The target is bacterial single-stranded DNA-binding protein.

Target sequence: MRSVNKVILMGNLAAAPEMRSTPTGKNIATFSLATNNEWRNSAGENQRSTDFHRVVVWNGLATQCEKFLKKGSAIYLEGRLHNRSYEGNDKKRHYVTEITAEQINFIRLKKTKDGDMVSLETQDDSDEE

Starting binder sequence: GIENVEVDRVEPNPEEGTIRFGDRVYRFDSVLSLQMRADPPVVILRLRDGRTINFLYRYPDAQ

Structure prediction before any mutation:
């Protein structure tokens, strides 16, 4: 039977990608992608929460992430879940869920600019696109 | 239009607001969307003038 393992996220980077290489020389980029959820509760009050997703990117796509992405960058991605475990220095088994990115779309390309401190949970869509 | 082009390098220049694909350069403001895929390694550039260019990208040490 064929399985399905598909993740689709759109959000903003919480910080610039961290880069590393394996002993065999393969490039790896990791970053945390923030996704926001907003709703109104039964009392009519606006509510929100933010989830942070650990994203792993390999090889040439990782190199492009380093070149194109920084804290706050907006992306859409598709990938798959990867669950792994390891034994830590405390002799306990640790479990990690990561998202291996297979495709990344860059939502906004902006020139580098000091003082762009917007952020965050405020939606900035006043562009005339 | 859809065009297929082989490239070995994609380099953004955020200070100038441009992206270089081999010997081609595009301004950020001419780009409608930029998609990068890991396998096959392709960069799909859609321009605001309606062109779509598939850059067949050879990542270093592609898997």
């Amino acid at each position: 039977m064929r399985s399905v393992n598909k993740v689709i996220l759109m959000g903003n980077l919480a910080a610039a990608p961290e880069m590393r290489s394996t002993p065999t020389g393969k490039n790896i980029a990791t970053f945390s992608l923030a996704t926001n959820n907003e709703w109104r509760n039964s009392a009519g009050e606006n509510q929100r929460s933010t989830d942070f997703h650990r994203v792993v990117v390999w090889n040439g796509l990782a190199t492009q992430c380093e070149k194109f992405l920084k804290k706050g960058s907006a992306i859409y991605l598709e990938g798959r879940l990867h669950n792994r475990s390891y034994e830590g220095n405390d002799k306990k088994r640790h479990y990690v869920t990561e998202i291996t990115a297979e495709q990344i779309n860059f939502i906004r390309l902006k020139k580098t600019k000091d003082g762009d401190m917007v952020s965050l949970e405020t939606q900035d869509d006043s562009d005339e696109e | 239009g859809i065009e297929n082009v082989e490239v070995d390098r994609v380099e953004p220049n955020p200070e100038e607001g441009t992206i270089r694909f081999g010997d081609r350069v595009y301004r950020f403001d001419s780009v409608l969307s930029l998609q990068m895929r890991a396998d096959p390694p392709v960069v799909i550039l859609r321009l605001r003038d309606g062109r779509t260019i598939n850059f067949l990208y050879r990542y270093p040490d592609a898997q």

All structures and binding effects described here are computed predictions, and none has been measured.

Is a binder carrying I19K and Q63E worse at binding the target than its parent, the best design so far?

Prediction: Yes, far worse, and the model cannot place it on the target with confidence. In the parent, the binder's Ile19 extends from a strand to rest against Phe68 on a target helix, while its loop residue Gln63 only grazes the target's Lys26 and Asn59. A charged lysine is plausibly a poor partner for an aromatic ring here, though the two substitutions cannot be separated. The starting design remains the parent.

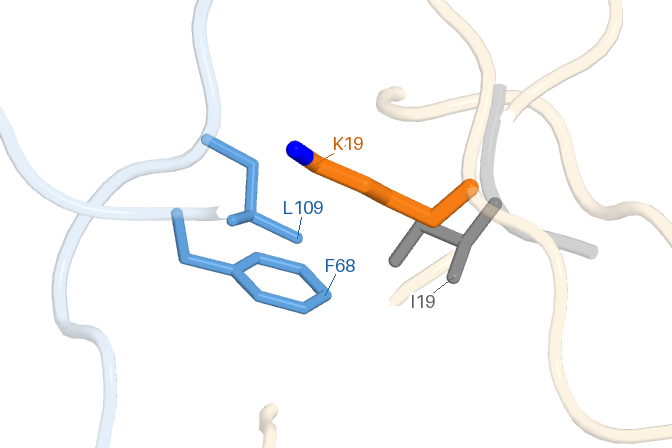
I19K near the target's Phe68 and Leu109, overlaid on the parent's pose, with the old side chain gray, the new one orange and target residues blue. The close-ups each come from a single predicted structure, whose polar contacts are dashed; the text goes by what most predictions agree on, which may be fewer bonds.

What do P12L and F28A do to binding?

Prediction: They impair it severely, leaving no reliable bound structure. The binder's Pro12 lies against the target's Lys67 and Phe68, and its Phe28 covers the target loop from Leu109 to Lys111. Leucine gives up proline's rigidity and alanine removes the whole aromatic ring, so either patch could lose its fit. Neither substitution is kept.

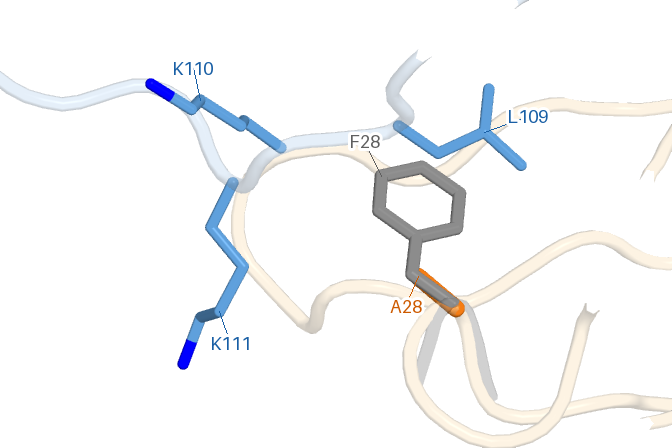
F28A overlaid on the parent's pose, beside the target's Leu109, Lys110 and Lys111.

True or false: V10N with G17Q would impair recognition of the target.

Prediction: True, and by a wide margin, with the binder's placement now uncertain. The binder's Val10 hydrogen-bonds through its backbone to the target's Lys67 and leans on Phe68. Asparagine lacks the branched, nonpolar shape that seems to suit this spot. The binder's Gly17 only brushes the target's Lys111, but glycine can adopt backbone angles that glutamine finds difficult. The parent stands.

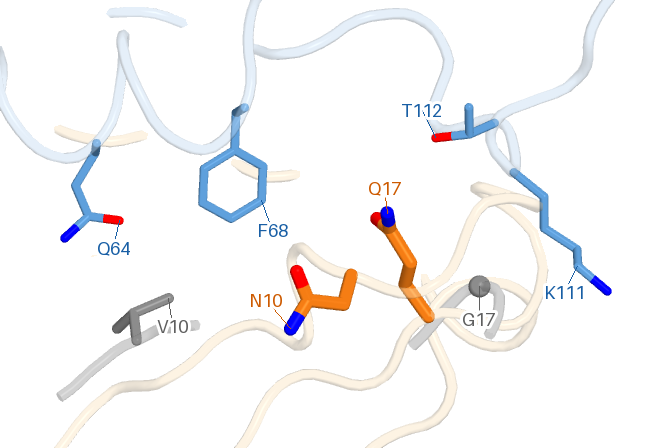
V10N and G17Q overlaid on the parent's pose, with the target's Gln64, Phe68, Lys111 and Thr112.

Does binding go up, go down or stay flat after P12Y, F28Y and Y59L?

Prediction: Down, steeply, with no dependable pose. Tyrosine is much bulkier than the binder's Pro12, which sits against the target's Lys67 and Phe68. Binder position 28 keeps its ring but gains a hydroxyl near the target's Leu109, and position 59 loses the ring that touched the target's Gly60 and Leu61. Positions 12 and 28 have again changed together, so either could be the sensitive one. All are discarded.

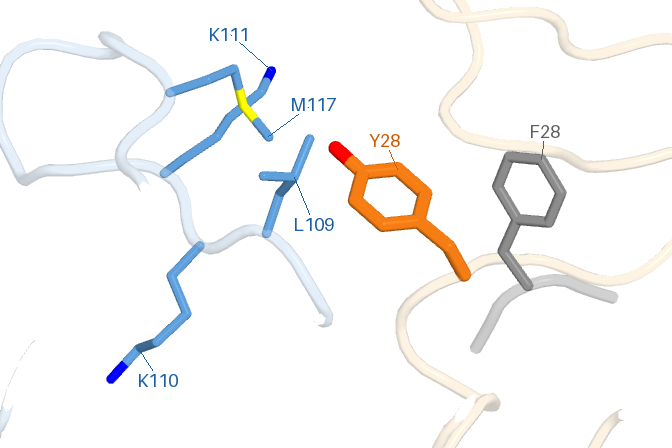
F28Y with the target's Leu109, Lys110, Lys111 and Met117.

Is the variant with E11D and L34P better than the parent, worse, or the same?

Prediction: Much worse, and no convincing complex forms in the model. The binder's Leu34 contacts the target's Phe68 and Phe106, and its strand pairs with the Phe106 backbone. Proline has no amide hydrogen to donate and distorts strands, making it a likely cause. Meanwhile, aspartate retains the charge of the binder's Glu11 but may be too short for its salt bridge to the target's Lys67. The parent is unchanged.

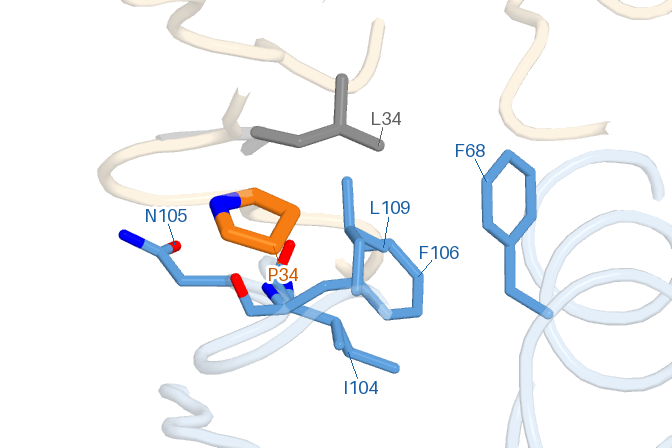
L34P overlaid on the parent's pose, near the target's Phe68, Ile104, Asn105, Phe106 and Leu109.

Does the variant with G17I and R37Y bind worse than the parent?

Prediction: Yes, far worse, with its position on the target unresolved. The binder's Arg37 lies along the target's Gln103, and tyrosine replaces that flexible, charged chain with a stiff ring. The binder's Gly17, which skims the target's Lys111, gains a branched side chain. Both replacements of this glycine have accompanied large losses, perhaps because the fold needs it, though neither was tested alone. This pair is dropped.

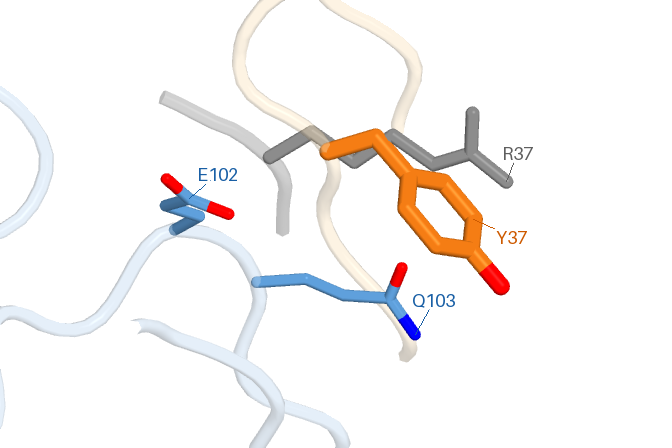
R37Y overlaid on the parent's pose, beside the target's Glu102 and Gln103.

How do E11W, F28Y and V31L affect binding?

Prediction: They weaken it greatly, and the docking becomes unreliable. Tryptophan at binder position 11 cannot form the salt bridge with the target's Lys67. Taken with the aspartate variant, this suggests that both glutamate's charge and its reach may matter. F28Y again alters the ring facing the target's Leu109 to Lys111, while the binder's Val31 had no consistent target contact in this comparison. None is carried forward.

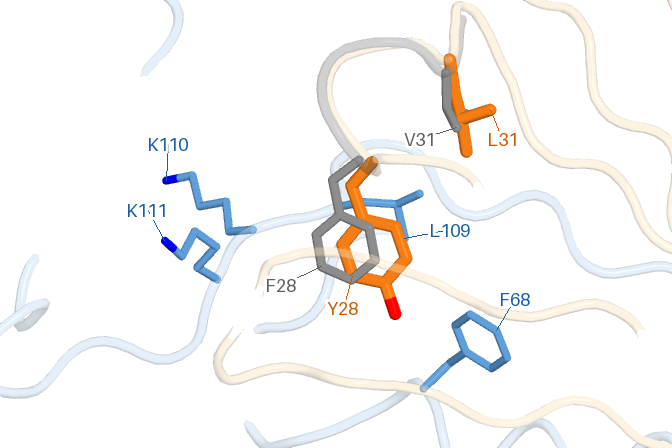
F28Y and V31L overlaid on the parent's pose, with the target's Phe68, Leu109, Lys110 and Lys111.

Would Q35M together with Y59F impair recognition of the target?

Prediction: No, recognition would improve. The binder's Met35 lies against the target's Gln103 and Asn105, just as Gln35 did. Methionine is similar in length but less polar, and may cover these side chains at a smaller cost in shed water. The binder's Phe59 gives up tyrosine's contacts with the target's Gly60 and Leu61, while its Ala38 now reaches Leu61. The credit cannot be divided, and this variant becomes the parent.

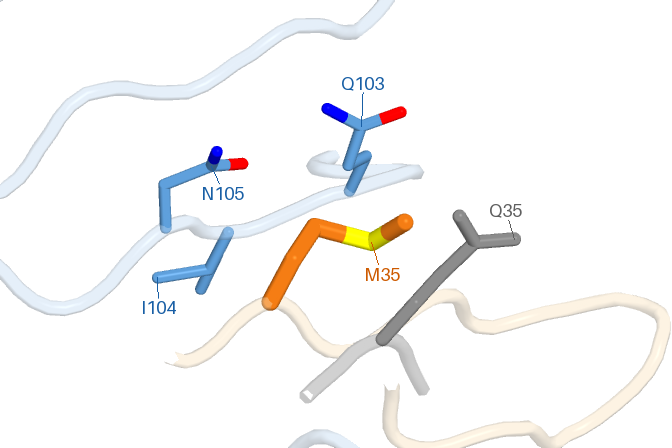
Q35M beside the target's Gln103, Ile104 and Asn105.

Up, down or flat: where does binding go after N4R, M35E and L45V?

Prediction: Sharply down, without a trustworthy pose. Only the binder's Met35 touched the target steadily, at Gln103 and Asn105. Glutamate puts a charge where neutral glutamine and methionine both fitted, and partly burying it could be costly. The binder's Asn4 and Leu45 sit in strands and might act through the fold. The parent keeps its place.

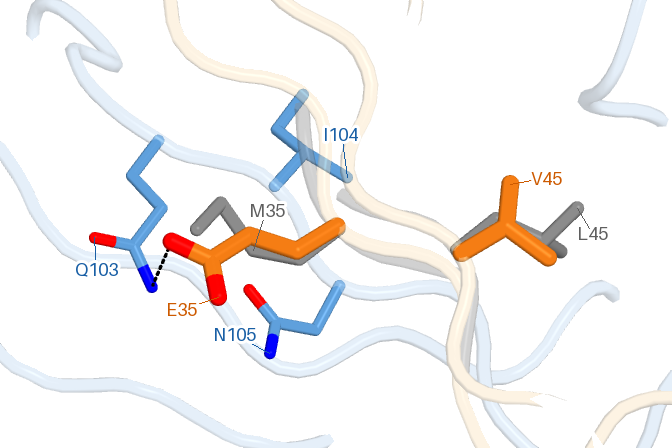
M35E and L45V, with the target's Gln103, Ile104 and Asn105.

With V10L and R48P, is binding better than the parent's, worse, or the same?

Prediction: Far worse, and the model settles on no clear complex. Leucine keeps binder position 10 nonpolar, but is longer than valine and branches farther from the backbone. With the asparagine result, this hints that valine's shape matters next to the target's Lys67 and Phe68. The binder's Arg48 has no stable target contact in this parent, though proline could strain its loop. Both are set aside.

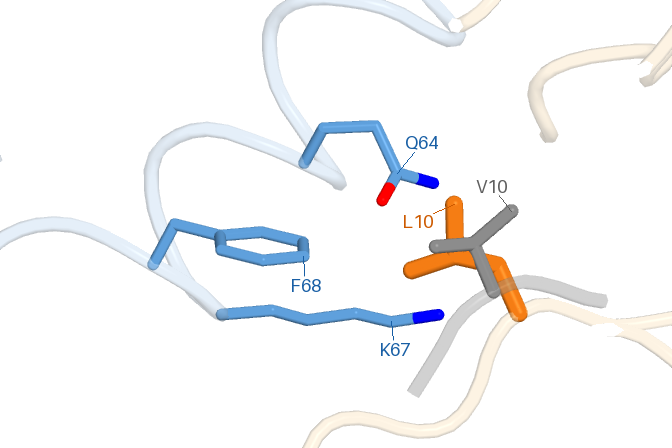
V10L overlaid on the parent's pose, near the target's Gln64, Lys67 and Phe68.

Is the variant with E16D and A38L a worse binder than the parent?

Prediction: Yes, by a large margin, and its binding mode is uncertain. The binder's Ala38 nestles against the target's Leu61 and Glu102, with a hydrogen bond joining its backbone to that of Glu102. So close an approach may leave no room for anything larger than a methyl group. E16D is a milder change, at a binder loop residue that hardly meets the target's Lys111. The parent is retained.

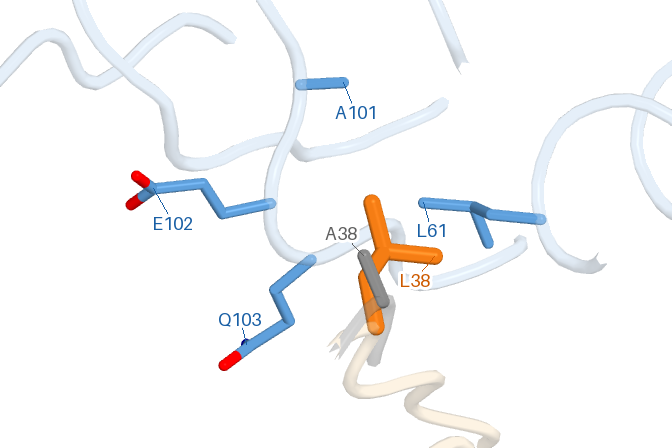
A38L overlaid on the parent's pose, among the target's Leu61, Ala101, Glu102 and Gln103.

What is the effect of P14Y, E15R and P60N on binding?

Prediction: They enhance it. In a binder loop, Pro14 touched the target's Thr112 and shared a backbone hydrogen bond with it. Tyr14 keeps that bond, rests its ring on the target's Phe68 and hydrogen-bonds to the Phe68 backbone. The binder's Arg15, like the glutamate before it, only grazes the target, and position 60 remains out of steady contact. A contact between the binder's Val31 and the target's Leu109 is lost. Tyr14 is the likeliest contributor, though it is not isolated, and all three substitutions enter the new parent.

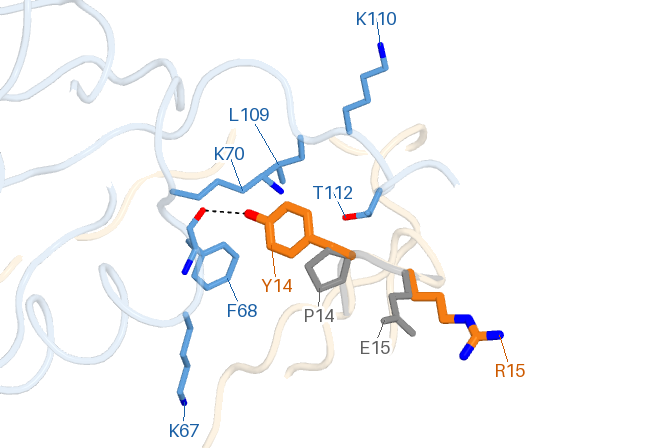
P14Y and E15R with the target's Lys67, Phe68, Lys70, Leu109, Lys110 and Thr112.

True or false: N4R, Y14P and M35E would impair recognition of the target.

Prediction: True, severely so, with no well-defined pose. Restoring proline at binder position 14 removes the ring and hydroxyl that reached the target's Phe68. Yet earlier parents docked with that proline, so the reversal seems an incomplete explanation. N4R and M35E have now appeared together in two large losses, and only binder position 35 of that pair faces the target, at Gln103 and Asn105. The parent stays.

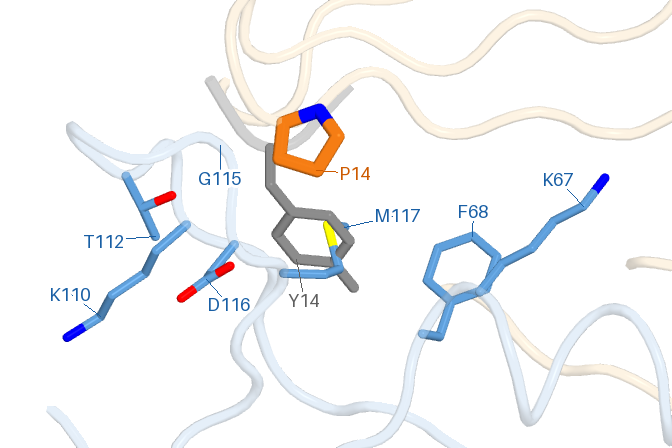
Y14P near the target's Lys67, Phe68, Lys110 and Thr112.

After A38S and R58P, is binding up, down or flat?

Prediction: Down. The binder's Ser38 preserves alanine's contacts with the target's Leu61 and Glu102, and even adds a hydrogen bond to the Glu102 backbone. Binder position 58 has no lasting target contact as either arginine or proline. The contacts do not explain the decline, although a hydroxyl may fit poorly in a tight space beside leucine. The variant is not adopted.

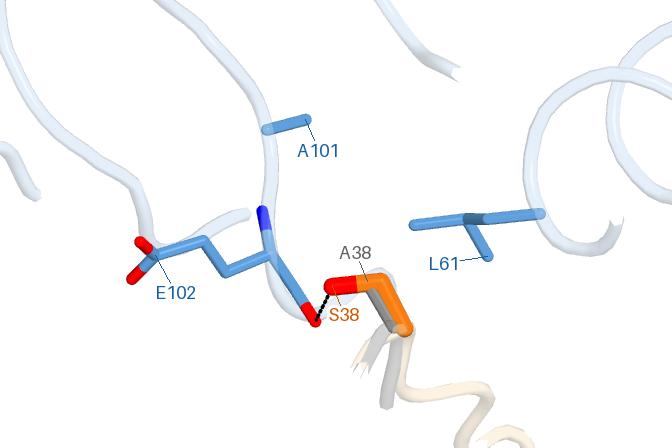
A38S beside the target's Leu61, Ala101 and Glu102.

Do L34H and M36L make binding better, make it worse, or leave it the same?

Prediction: Much worse, and the binder can no longer be placed reliably. The binder's Leu34 and Met36 both press on the target's Phe68 and Phe106, with Met36 also reaching Gln64. Their backbones pair with the target's Phe106 and Ile104, respectively. Histidine brings polarity into this nonpolar cluster, and leucine lacks methionine's slender reach, so either could disturb it. Neither is kept.

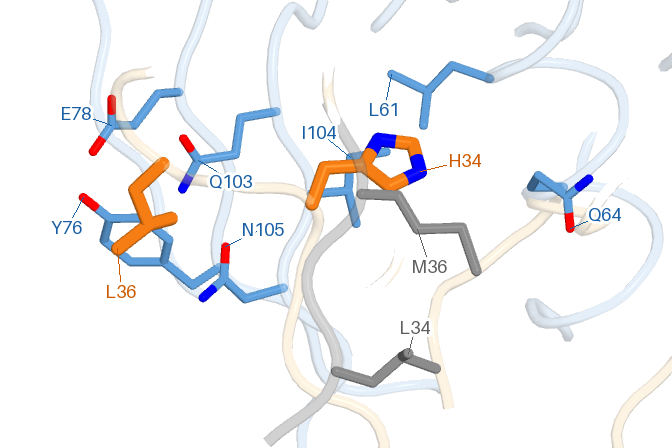
M36L and L34H overlaid on the parent's pose, with target residues including Leu61, Gln64, Gln103, Ile104 and Asn105.

Is the variant with V43S and R58P worse at binding than the parent?

Prediction: No, it is better. Neither binder position, 43 in a strand or 58 in a loop, touches the target consistently before or after, so the contacts offer no explanation. An indirect effect on the binder's shape is possible. R58P can evidently be part of an improved design, which casts more suspicion on A38S in their earlier pairing. This variant is the new parent.

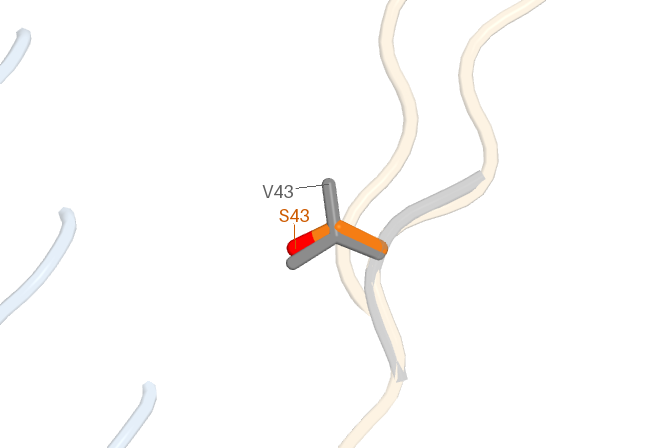
V43S, with the old binder overlaid on the new pose and no target residue near enough to draw.

What do A38S and L56P do to binding?

Prediction: They impair it. The binder's Ser38 again holds its contacts with the target's Leu61 and Glu102 and adds a hydrogen bond to the Glu102 backbone, while the binder's Tyr14 gains a contact with the target's Leu109. Binder position 56 makes no steady target contact, but proline could disrupt its strand. Serine at 38 has now accompanied a decline with two different partners, suggesting that its extra bond does not repay the added size and polarity. The parent is unchanged.

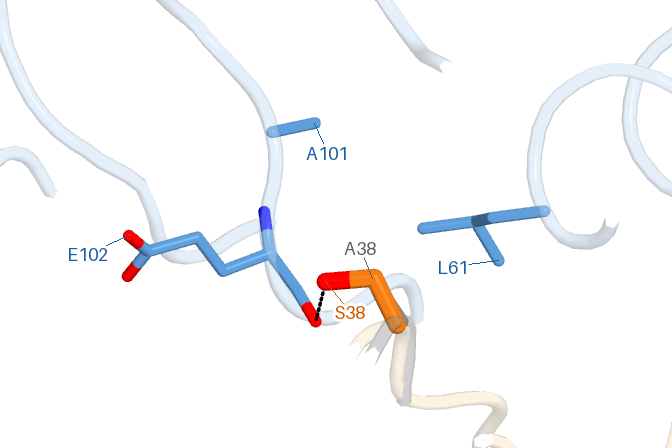
A38S with the target's Leu61, Ala101 and Glu102.

The best design overall carries P14Y, E15R, Q35M, V43S, R58P, Y59F and P60N. It is predicted to bind far better than the starting design, with a confidently modelled interface.

Final binder sequence: GIENVEVDRVEPNYREGTIRFGDRVYRFDSVLSLMMRADPPVSILRLRDGRTINFLYPFNDAQ

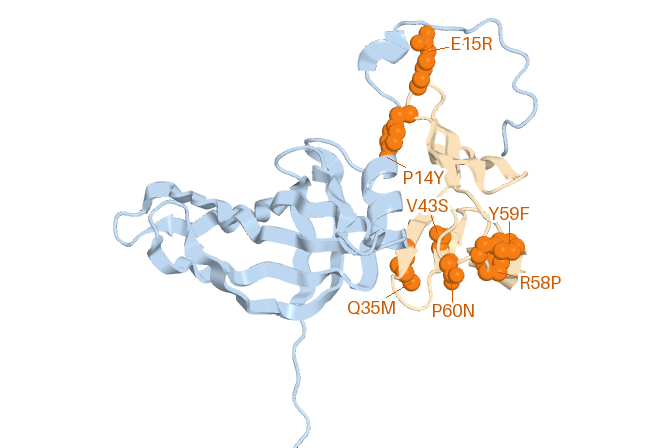
The whole final complex, with the target pale blue, the binder pale orange and side chains that differ from the start shown as orange spheres.

For this target, the predictions favor a binder strand that pairs with the target's backbone at Glu102, Ile104 and Phe106, through binder positions 38, 36 and 34. They favor nonpolar Leu34 and Met36 against the target's Phe68 and Phe106, neutral Met35 over the target's Gln103 and Asn105, and tiny Ala38 beside the target's Leu61. Around the target's Phe68, the binder's compact Val10, rigid Pro12 and nonpolar Ile19 complete the cluster. The binder's Glu11 supplies a negative charge long enough to reach the target's Lys67, its Tyr14 links the target's Phe68 and Thr112 backbones, and its Phe28 offers a plain aromatic ring to the target's Leu109 and Lys110.

The predictions disfavor proline in the pairing strand, charged or polar groups in the cluster around the target's Phe68, glutamate at binder position 35, larger side chains at 38 and replacement of the binder's Gly17. Since every trial combined substitutions, these preferences are inferences from patterns across variants.